Designing a nanobody against a DUF721 domain-containing protein

The target is a DUF721 domain-containing protein from a Rhodothermaceae bacterium.

Target sequence: MNSQRQGAPQVLGDLMDTAIDDLGVRAGVDQSRAIEVWHDIAGPIIARVTERVWVRRGKMYVELNSGTWRQELHMHRIQWRDRLNEKLGKRIINEIVFR

Starting nanobody, numbered sequentially along the chain: QVQLQESGGGLVQAGGSLRLSCAASGYSISDLLMGWYRQAPGKEREFVAAIFSSGSIDYADSVKGRFTISRDNAKNTVYLQMNSLKPEDTAVYYCAAFDVLRGELFYWGQGTQVTVSS

A model of the two together, with the target as the first chain:
Amino acid sequence: MNSQRQGAPQVLGDLMDTAIDDLGVRAGVDQSRAIEVWHDIAGPIIARVTERVWVRRGKMYVELNSGTWRQELHMHRIQWRDRLNEKLGKRIINEIVFR
Amino acid sequence: QVQLQESGGGLVQAGGSLRLSCAASGYSISDLLMGWYRQAPGKEREFVAAIFSSGSIDYADSVKGRFTISRDNAKNTVYLQMNSLKPEDTAVYYCAAFDVLRGELFYWGQGTQVTVSS
């Protein structure tokens, strides 16, 4: 087995991935994955104070119903961003905004 | 592995006081968010109080003015002083620990029963 035998399915898969990226659909998939991973790593304690989470232009917004939690998470926002991207396997989120 | 052990629960008359303790072992609590939760029979576990490593404190509305959370990092222990107890405070009280910096450490204690008689 050589890369040429796998090339036909691989080449089609590569073309599909390129077309998805060109049309911007990959961004929507990456955003959904980022939100899922956030809920996974944040856990039930942060979930209790979370109103909603969304992504726009590479920023993740986490809306919280507690001012204390906003301040405390903001102080660690770089570490949370880095852990989120590490779990995602690539840099999808460039900034997390706790509001 | 963090192990959390609650103590100080018991039976008390309405209007009375109790002080709960949560001793941690296997890990220092100095950088952790420490909290108290409670669960009454047939109800979901609910938030009571939390104290951040920074010293910031958050209370549930139902206990504000009556309960006080504090920590003693030298003893690796967190406390809940419960005053003006009401029958509605009857529950199993759980200690919890969370590493806000890493987001991975989350542990519950075994719980301690608090029963407030009228």

All structures and binding effects here are computed predictions, not laboratory measurements.

1. What happens when the starting nanobody, the first parent, takes Asp58Gly in CDR2 and Val100Thr in CDR3? The design is predicted to bind far worse. In the parent, Asp58 forms a salt bridge with target Arg48, while Val100 rests against target His76 and hydrogen bonds through its backbone to target Trp80. Glycine removes a charge and threonine adds polarity, but with no reliable placement for the design, neither can be singled out.

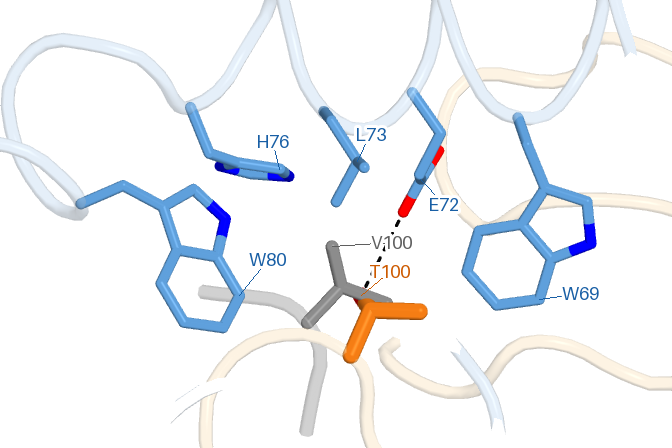
Val100Thr near target His76 and Trp80, with the old side chain gray, the new one orange and target residues blue. Only one of the repeated predictions is pictured each time, with dashes for its possible hydrogen bonds; the text goes by what most predictions agree on, which may be fewer bonds.

2. How does Phe52Leu in CDR2 fare? It underperforms in silico. Leucine touches the same target residues as phenylalanine, Thr68, Trp69 and Glu72, and binder Ser53 gains a hydrogen bond to that glutamate. A flat ring may fit beside the tryptophan better than a smaller, branched side chain.

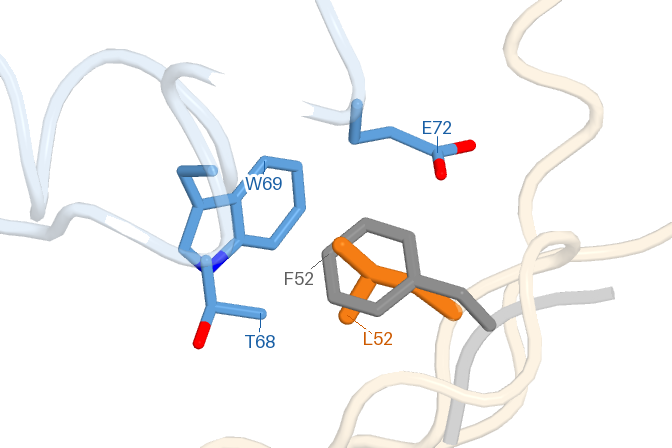
Phe52Leu beside target Thr68, Trp69 and Glu72.

3. What about Phe52Ala together with Ser56Asn, also in CDR2? The modelled interaction gets much weaker. Alanine removes the ring that lies against target Thr68, Trp69 and Glu72, and asparagine replaces a serine that hydrogen bonds to the same Glu72. Either could matter, and the resulting complex is too uncertain to show new contacts.

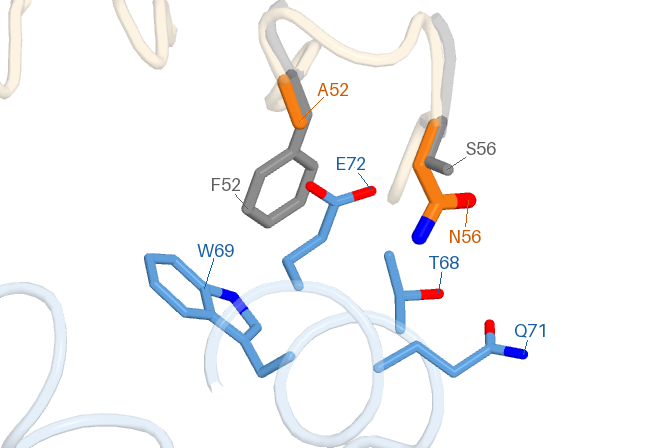
Phe52Ala and Ser56Asn laid onto the parent's pose, with target Thr68, Trp69 and Glu72.

4. What does Phe52Tyr do? This replacement is expected to hurt greatly. Tyrosine keeps the ring and adds only a hydroxyl, yet the nanobody no longer docks convincingly. Perhaps the site formed by target Thr68, Trp69 and Glu72 lacks room or a partner for that polar group.

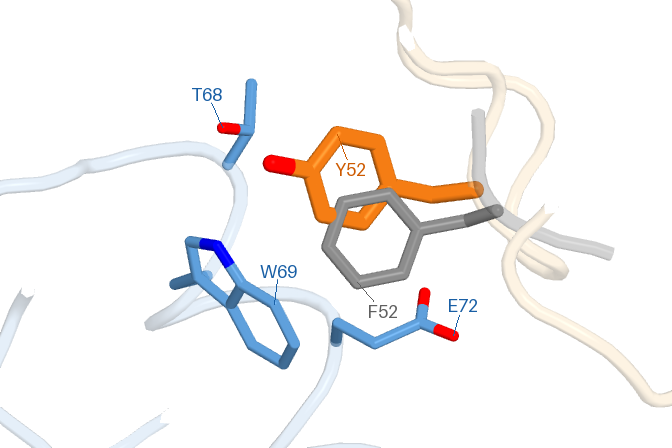
Phe52Tyr with target Thr68, Trp69 and Glu72.

5. How does Val100Gln in CDR3 compare? It is predicted to bind better and becomes the parent. Valine's packing on target His76 and backbone hydrogen bond to Trp80 give way to only glancing contact with target Glu72, His76 and Trp80. Binder Ser56 now packs against target Glu72, but these contacts do not clearly explain the gain.

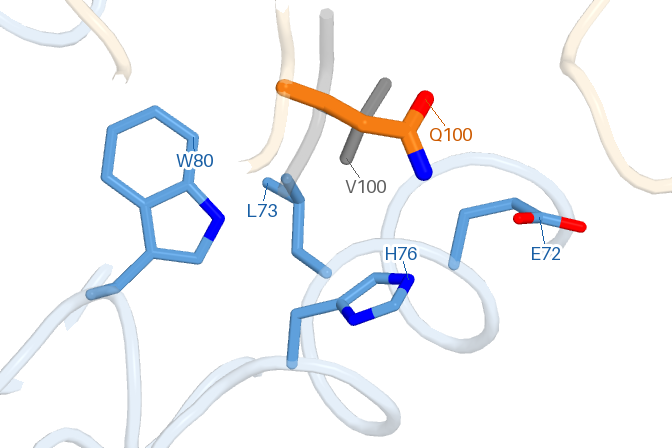
Val100Gln among target Glu72, Leu73, His76 and Trp80.

6. What follows from pairing Phe52Gln with Glu104Phe in CDR3? The pair is predicted to bind much more weakly, and its position on the target is unresolved. Polar glutamine replaces the ring beside target Trp69. The parent's Glu104 touches target Ile41 and forms a salt bridge with target Lys87, which phenylalanine cannot supply. Both replacements may contribute.

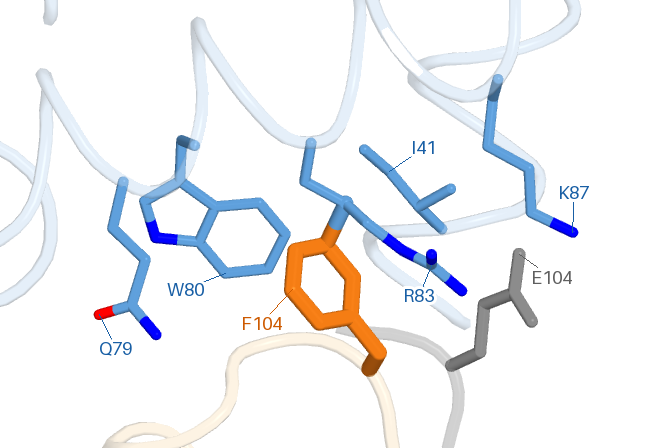
Glu104Phe near target Ile41, Arg83 and Lys87.

7. What do Ala50Val in CDR2 and Arg102Tyr in CDR3 do together? The modelled interaction gets stronger, and both are carried forward. Ala50 grazes target Ile45, and the larger valine also brushes target Trp69. Arg102 hydrogen bonds through its backbone to target Arg83, whereas tyrosine packs against that residue, possibly relieving repulsion between positive charges. Binder Gln100 also gains a hydrogen bond to target Glu72, and the binder's Leu101 backbone bonds to target Trp80. Neither replacement can take sole credit.

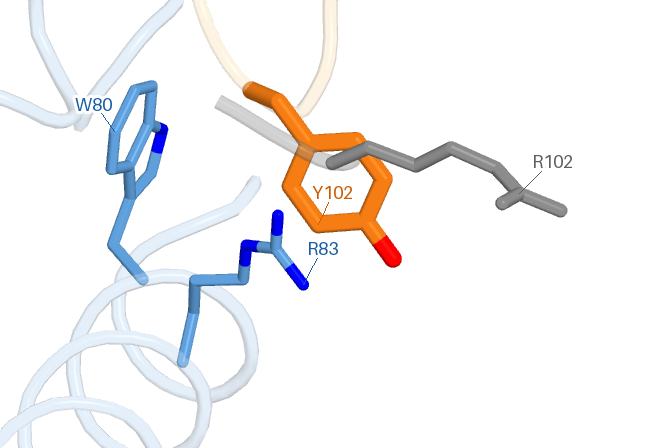
Arg102Tyr beside target Trp80 and Arg83.

8. How does Phe52Leu behave in this new parent? It is predicted to bind far worse. Leucine still meets target Thr68, Trp69 and Glu72, but the nanobody shifts. Although binder Val50 settles against target Ile45, binder Ser56 loses its hydrogen bond to target Glu72, and binder Leu101 loses its packing on target Gln79 and backbone bond to Trp80. The ring may therefore help position both loops.

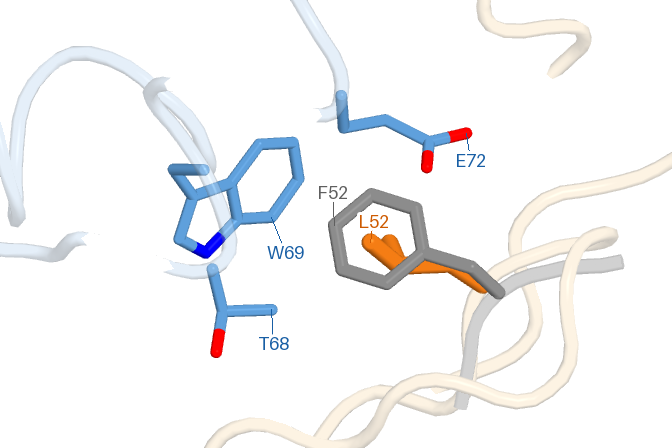
Phe52Leu with target Thr68, Trp69 and Glu72.

9. What is the effect of Asp31Ser and Leu33Val in CDR1, plus Gln100Leu? The design outperforms its parent in silico and takes its place. Position 31 has no lasting contact before or after, and shortening Leu33 gives up packing on target Ile45 and Trp69. Leu100 trades glutamine's hydrogen bond to target Glu72 for packing across Trp69, Glu72, Leu73 and His76, a helical surface that plausibly suits a hydrophobic side chain.

The binder's framework adjusts too: Tyr37 reaches target Ile45, and Arg45 gains a backbone hydrogen bond to target Arg48 as Phe47 leaves it. Binder Asp58 exchanges its links to target Arg48 and Trp69 for a hydrogen bond to target Ser66. The gain cannot be assigned to any one replacement.

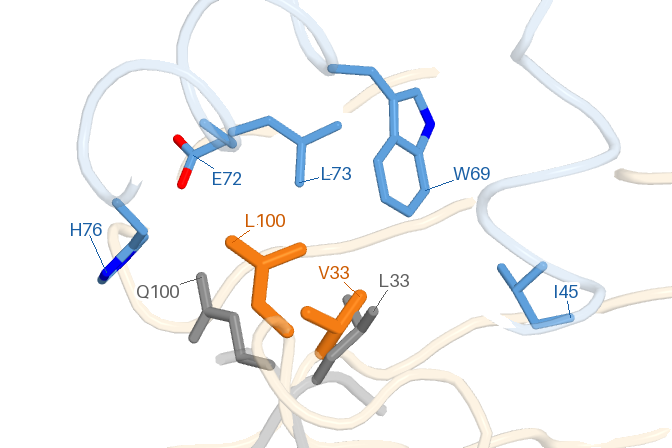
Gln100Leu and Leu33Val with target Ile45, Trp69, Glu72, Leu73 and His76.

10. What does Phe98Ala in CDR3 change? The modelled interaction becomes far weaker. Phenylalanine spans target Ile45 and Trp69, while alanine scarcely reaches Ile45, probably leaving a hydrophobic gap. Binder Leu100 gains a backbone bond to target Trp80, but binder Leu101 loses its packing there and its backbone bond to target Arg83. The bond between binder Gly103 and target Ile41 also disappears, suggesting that the ring supports the wider loop.

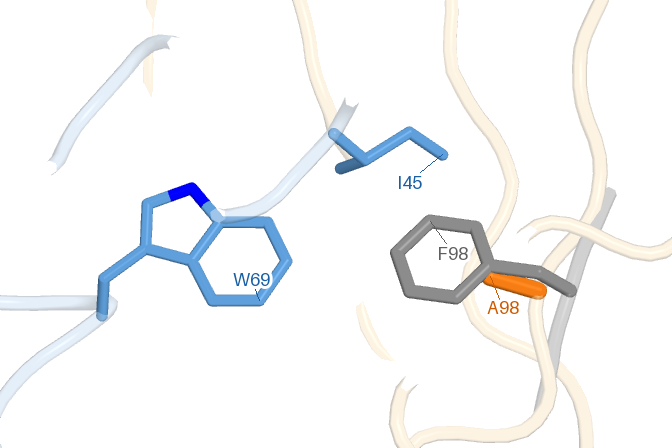
Phe98Ala beside target Ile45 and Trp69.

11. How do Phe52Leu and Glu104Val perform as a pair? They are expected to hurt substantially. Leu52 keeps phenylalanine's neighbours, and Val104 retains the packing and backbone bond with target Ile41, but glutamate's salt bridge, now to target Arg83, is gone. Despite new contacts elsewhere, binder Arg45, Ser56 and Asp58 lose hydrogen bonds to target Arg48, Glu72 and Ser66, respectively.

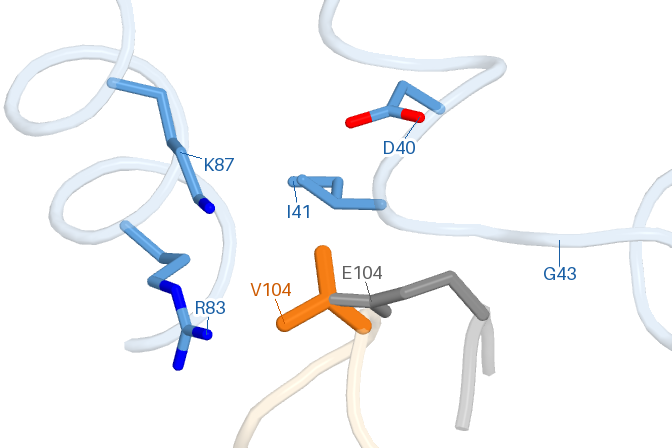
Glu104Val near target Ile41, Arg83 and Lys87.

12. What comes of combining Phe52Leu with Phe98Leu and Phe106His in CDR3? The design is predicted to bind much more weakly. Leu52 stays on the same patch, while Leu98 holds target Ile45 but exchanges Trp69 for Ile46. His106 swaps packing on target Pro44 for a hydrogen bond to the target's Ala42 backbone. Binder Arg45, Ser56 and Asp58 again lose their hydrogen bonds. Reduced hydrophobic coverage is a plausible cause, though each replacement's share is unknown.

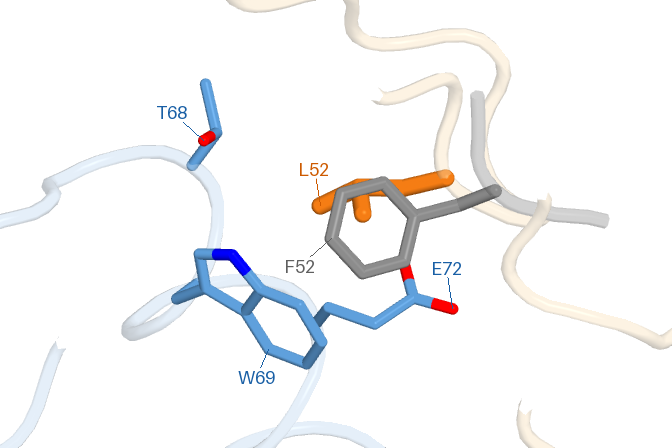
Phe52Leu next to target Thr68, Trp69 and Glu72.

13. What if Phe52Leu, Glu104Val and Phe106His come together? This design underperforms in silico by a wide margin. The nanobody moves, although Leu52 keeps its partners. Val104 retains the backbone bond to target Ile41 and packs on Ala42 and Trp80, without the Arg83 salt bridge. His106 leaves target Pro44 and only skims Gly43. Binder Ser53 gains a hydrogen bond to target Glu72, but binder Ser54 and Ser56 lose theirs.

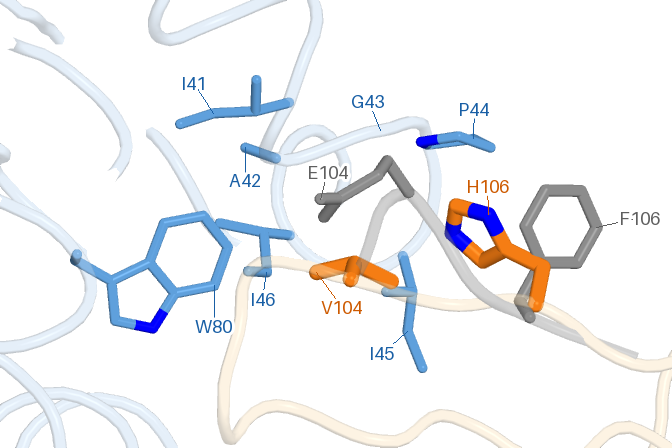
Glu104Val and Phe106His near target Ile41, Ala42, Gly43, Pro44 and Trp80, with the parent laid onto the new pose.

14. What does Glu104Val do alone? It is predicted to bind worse. Valine makes no persistent contact, giving up the salt bridge to target Arg83 and the packing and backbone bond with target Ile41. Binder Leu100, Gly103 and Trp108 also lose contacts with target His76, Ile41 and Ile45, respectively. Glutamate's charge may help hold CDR3 in place.

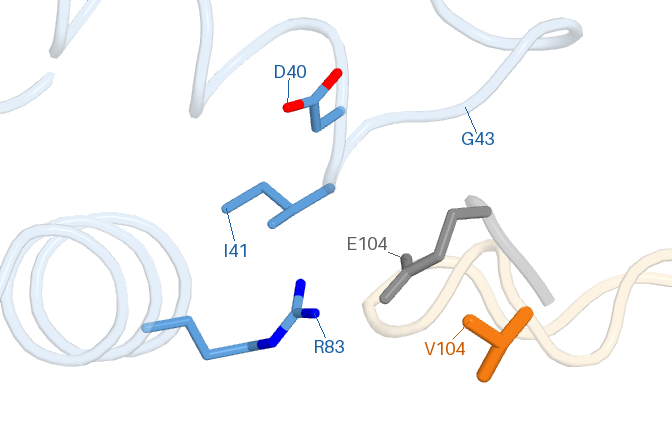
Glu104Val with target Asp40, Ile41, Gly43 and Arg83.

15. How does the parent respond to Phe52Leu and Ser53Thr in CDR2, with Leu100Gln? The modelled interaction gets much weaker. In a shifted pose, Leu52 keeps its neighbours, and Thr53 packs against and hydrogen bonds to target Glu72, where serine had no stable contact. Gln100 replaces leucine's broad packing with hydrogen bonds to target Glu72, Trp80 and Arg83, plus packing on His76 and Trp80. Binder Ser54 and Ser56 lose their bonds to target Glu72, and the new polar contacts apparently fail to compensate for what is lost.

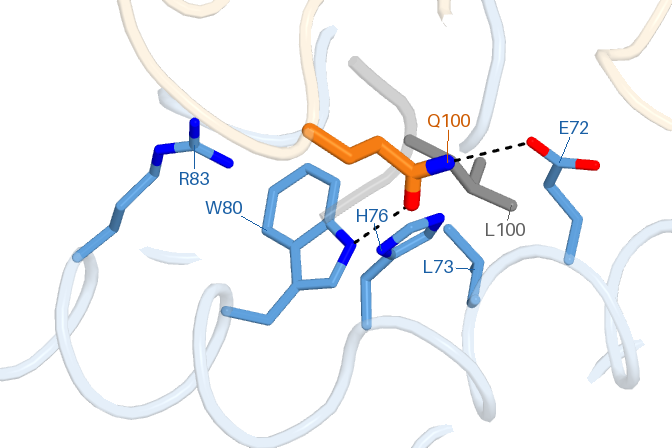
Leu100Gln among target Glu72, His76, Trp80 and Arg83, with the parent laid onto the new pose.

16. What does Phe52Leu do by itself in the current parent? It is expected to hurt severely. Without the ring against target Thr68, Trp69 and Glu72, no dependable binding arrangement emerges. This replacement alone could therefore account for the large losses in designs 11, 12, 13 and 15, which consequently say little about their other replacements.

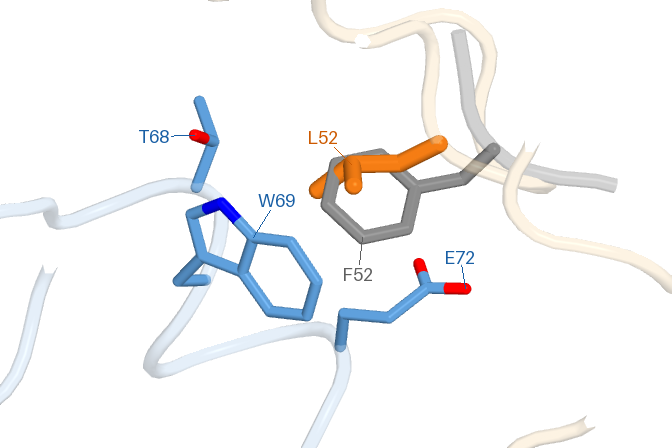
Phe52Leu alongside target Thr68, Trp69 and Glu72.

17. What about Ser56Arg in CDR2? Predicted binding is about the same, so the parent is kept. Serine touches and hydrogen bonds to target Glu72, while arginine forms a salt bridge with it and lies along target Thr68, Gln71 and Glu72. The cost of ordering and partly desolvating a long, charged side chain may offset its extra reach.

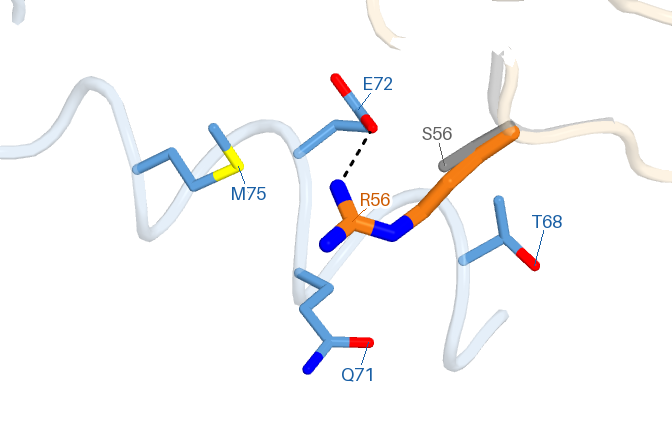
Ser56Arg near target Thr68, Gln71, Glu72 and Met75.

Design 9 is the best overall and is predicted to bind far more tightly than the starting nanobody. It carries Asp31Ser, Leu33Val, Ala50Val, Val100Leu and Arg102Tyr, and its interface is modelled with confidence.

Final sequence: QVQLQESGGGLVQAGGSLRLSCAASGYSISSLVMGWYRQAPGKEREFVAVIFSSGSIDYADSVKGRFTISRDNAKNTVYLQMNSLKPEDTAVYYCAAFDLLYGELFYWGQGTQVTVSS

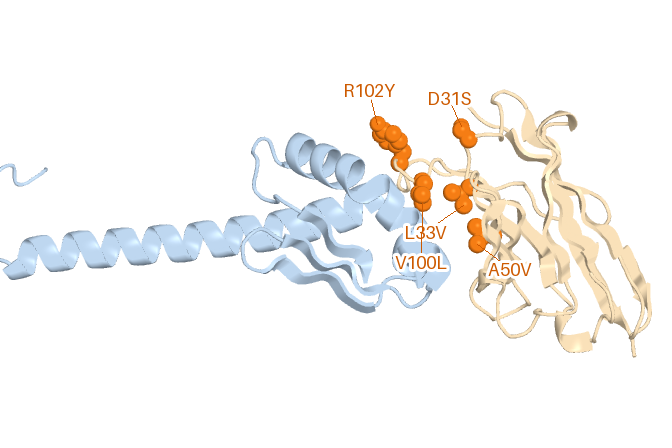
The whole final complex, with the target pale blue, the binder pale orange and side chains that differ from the start as orange spheres.

For this target, the predictions favor hydrophobic packing around its Trp69 and Ile45, edged by polar contacts. The clearest preferences are for phenylalanine at binder positions 52 and 98. Leucine and even tyrosine are disfavored at 52, as is alanine at 98. Glutamate is preferred over valine at binder position 104, where it can pair with target Arg83 while its backbone bonds to target Ile41.

The favored combination also places binder Leu100 along the target helix from Trp69 to His76, binder Tyr102 against target Arg83, and valine at binder position 50, although each is supported only as part of a group. Binder Leu101 covers target His76, Gln79 and Trp80, and binder Phe106 covers target Pro44. Binder Ser54 and Ser56 supply hydrogen bonds to target Glu72, with arginine an acceptable alternative at 56. Above all, the predictions favor keeping the central phenylalanines: designs that give one up fare worse even when new hydrogen bonds appear elsewhere.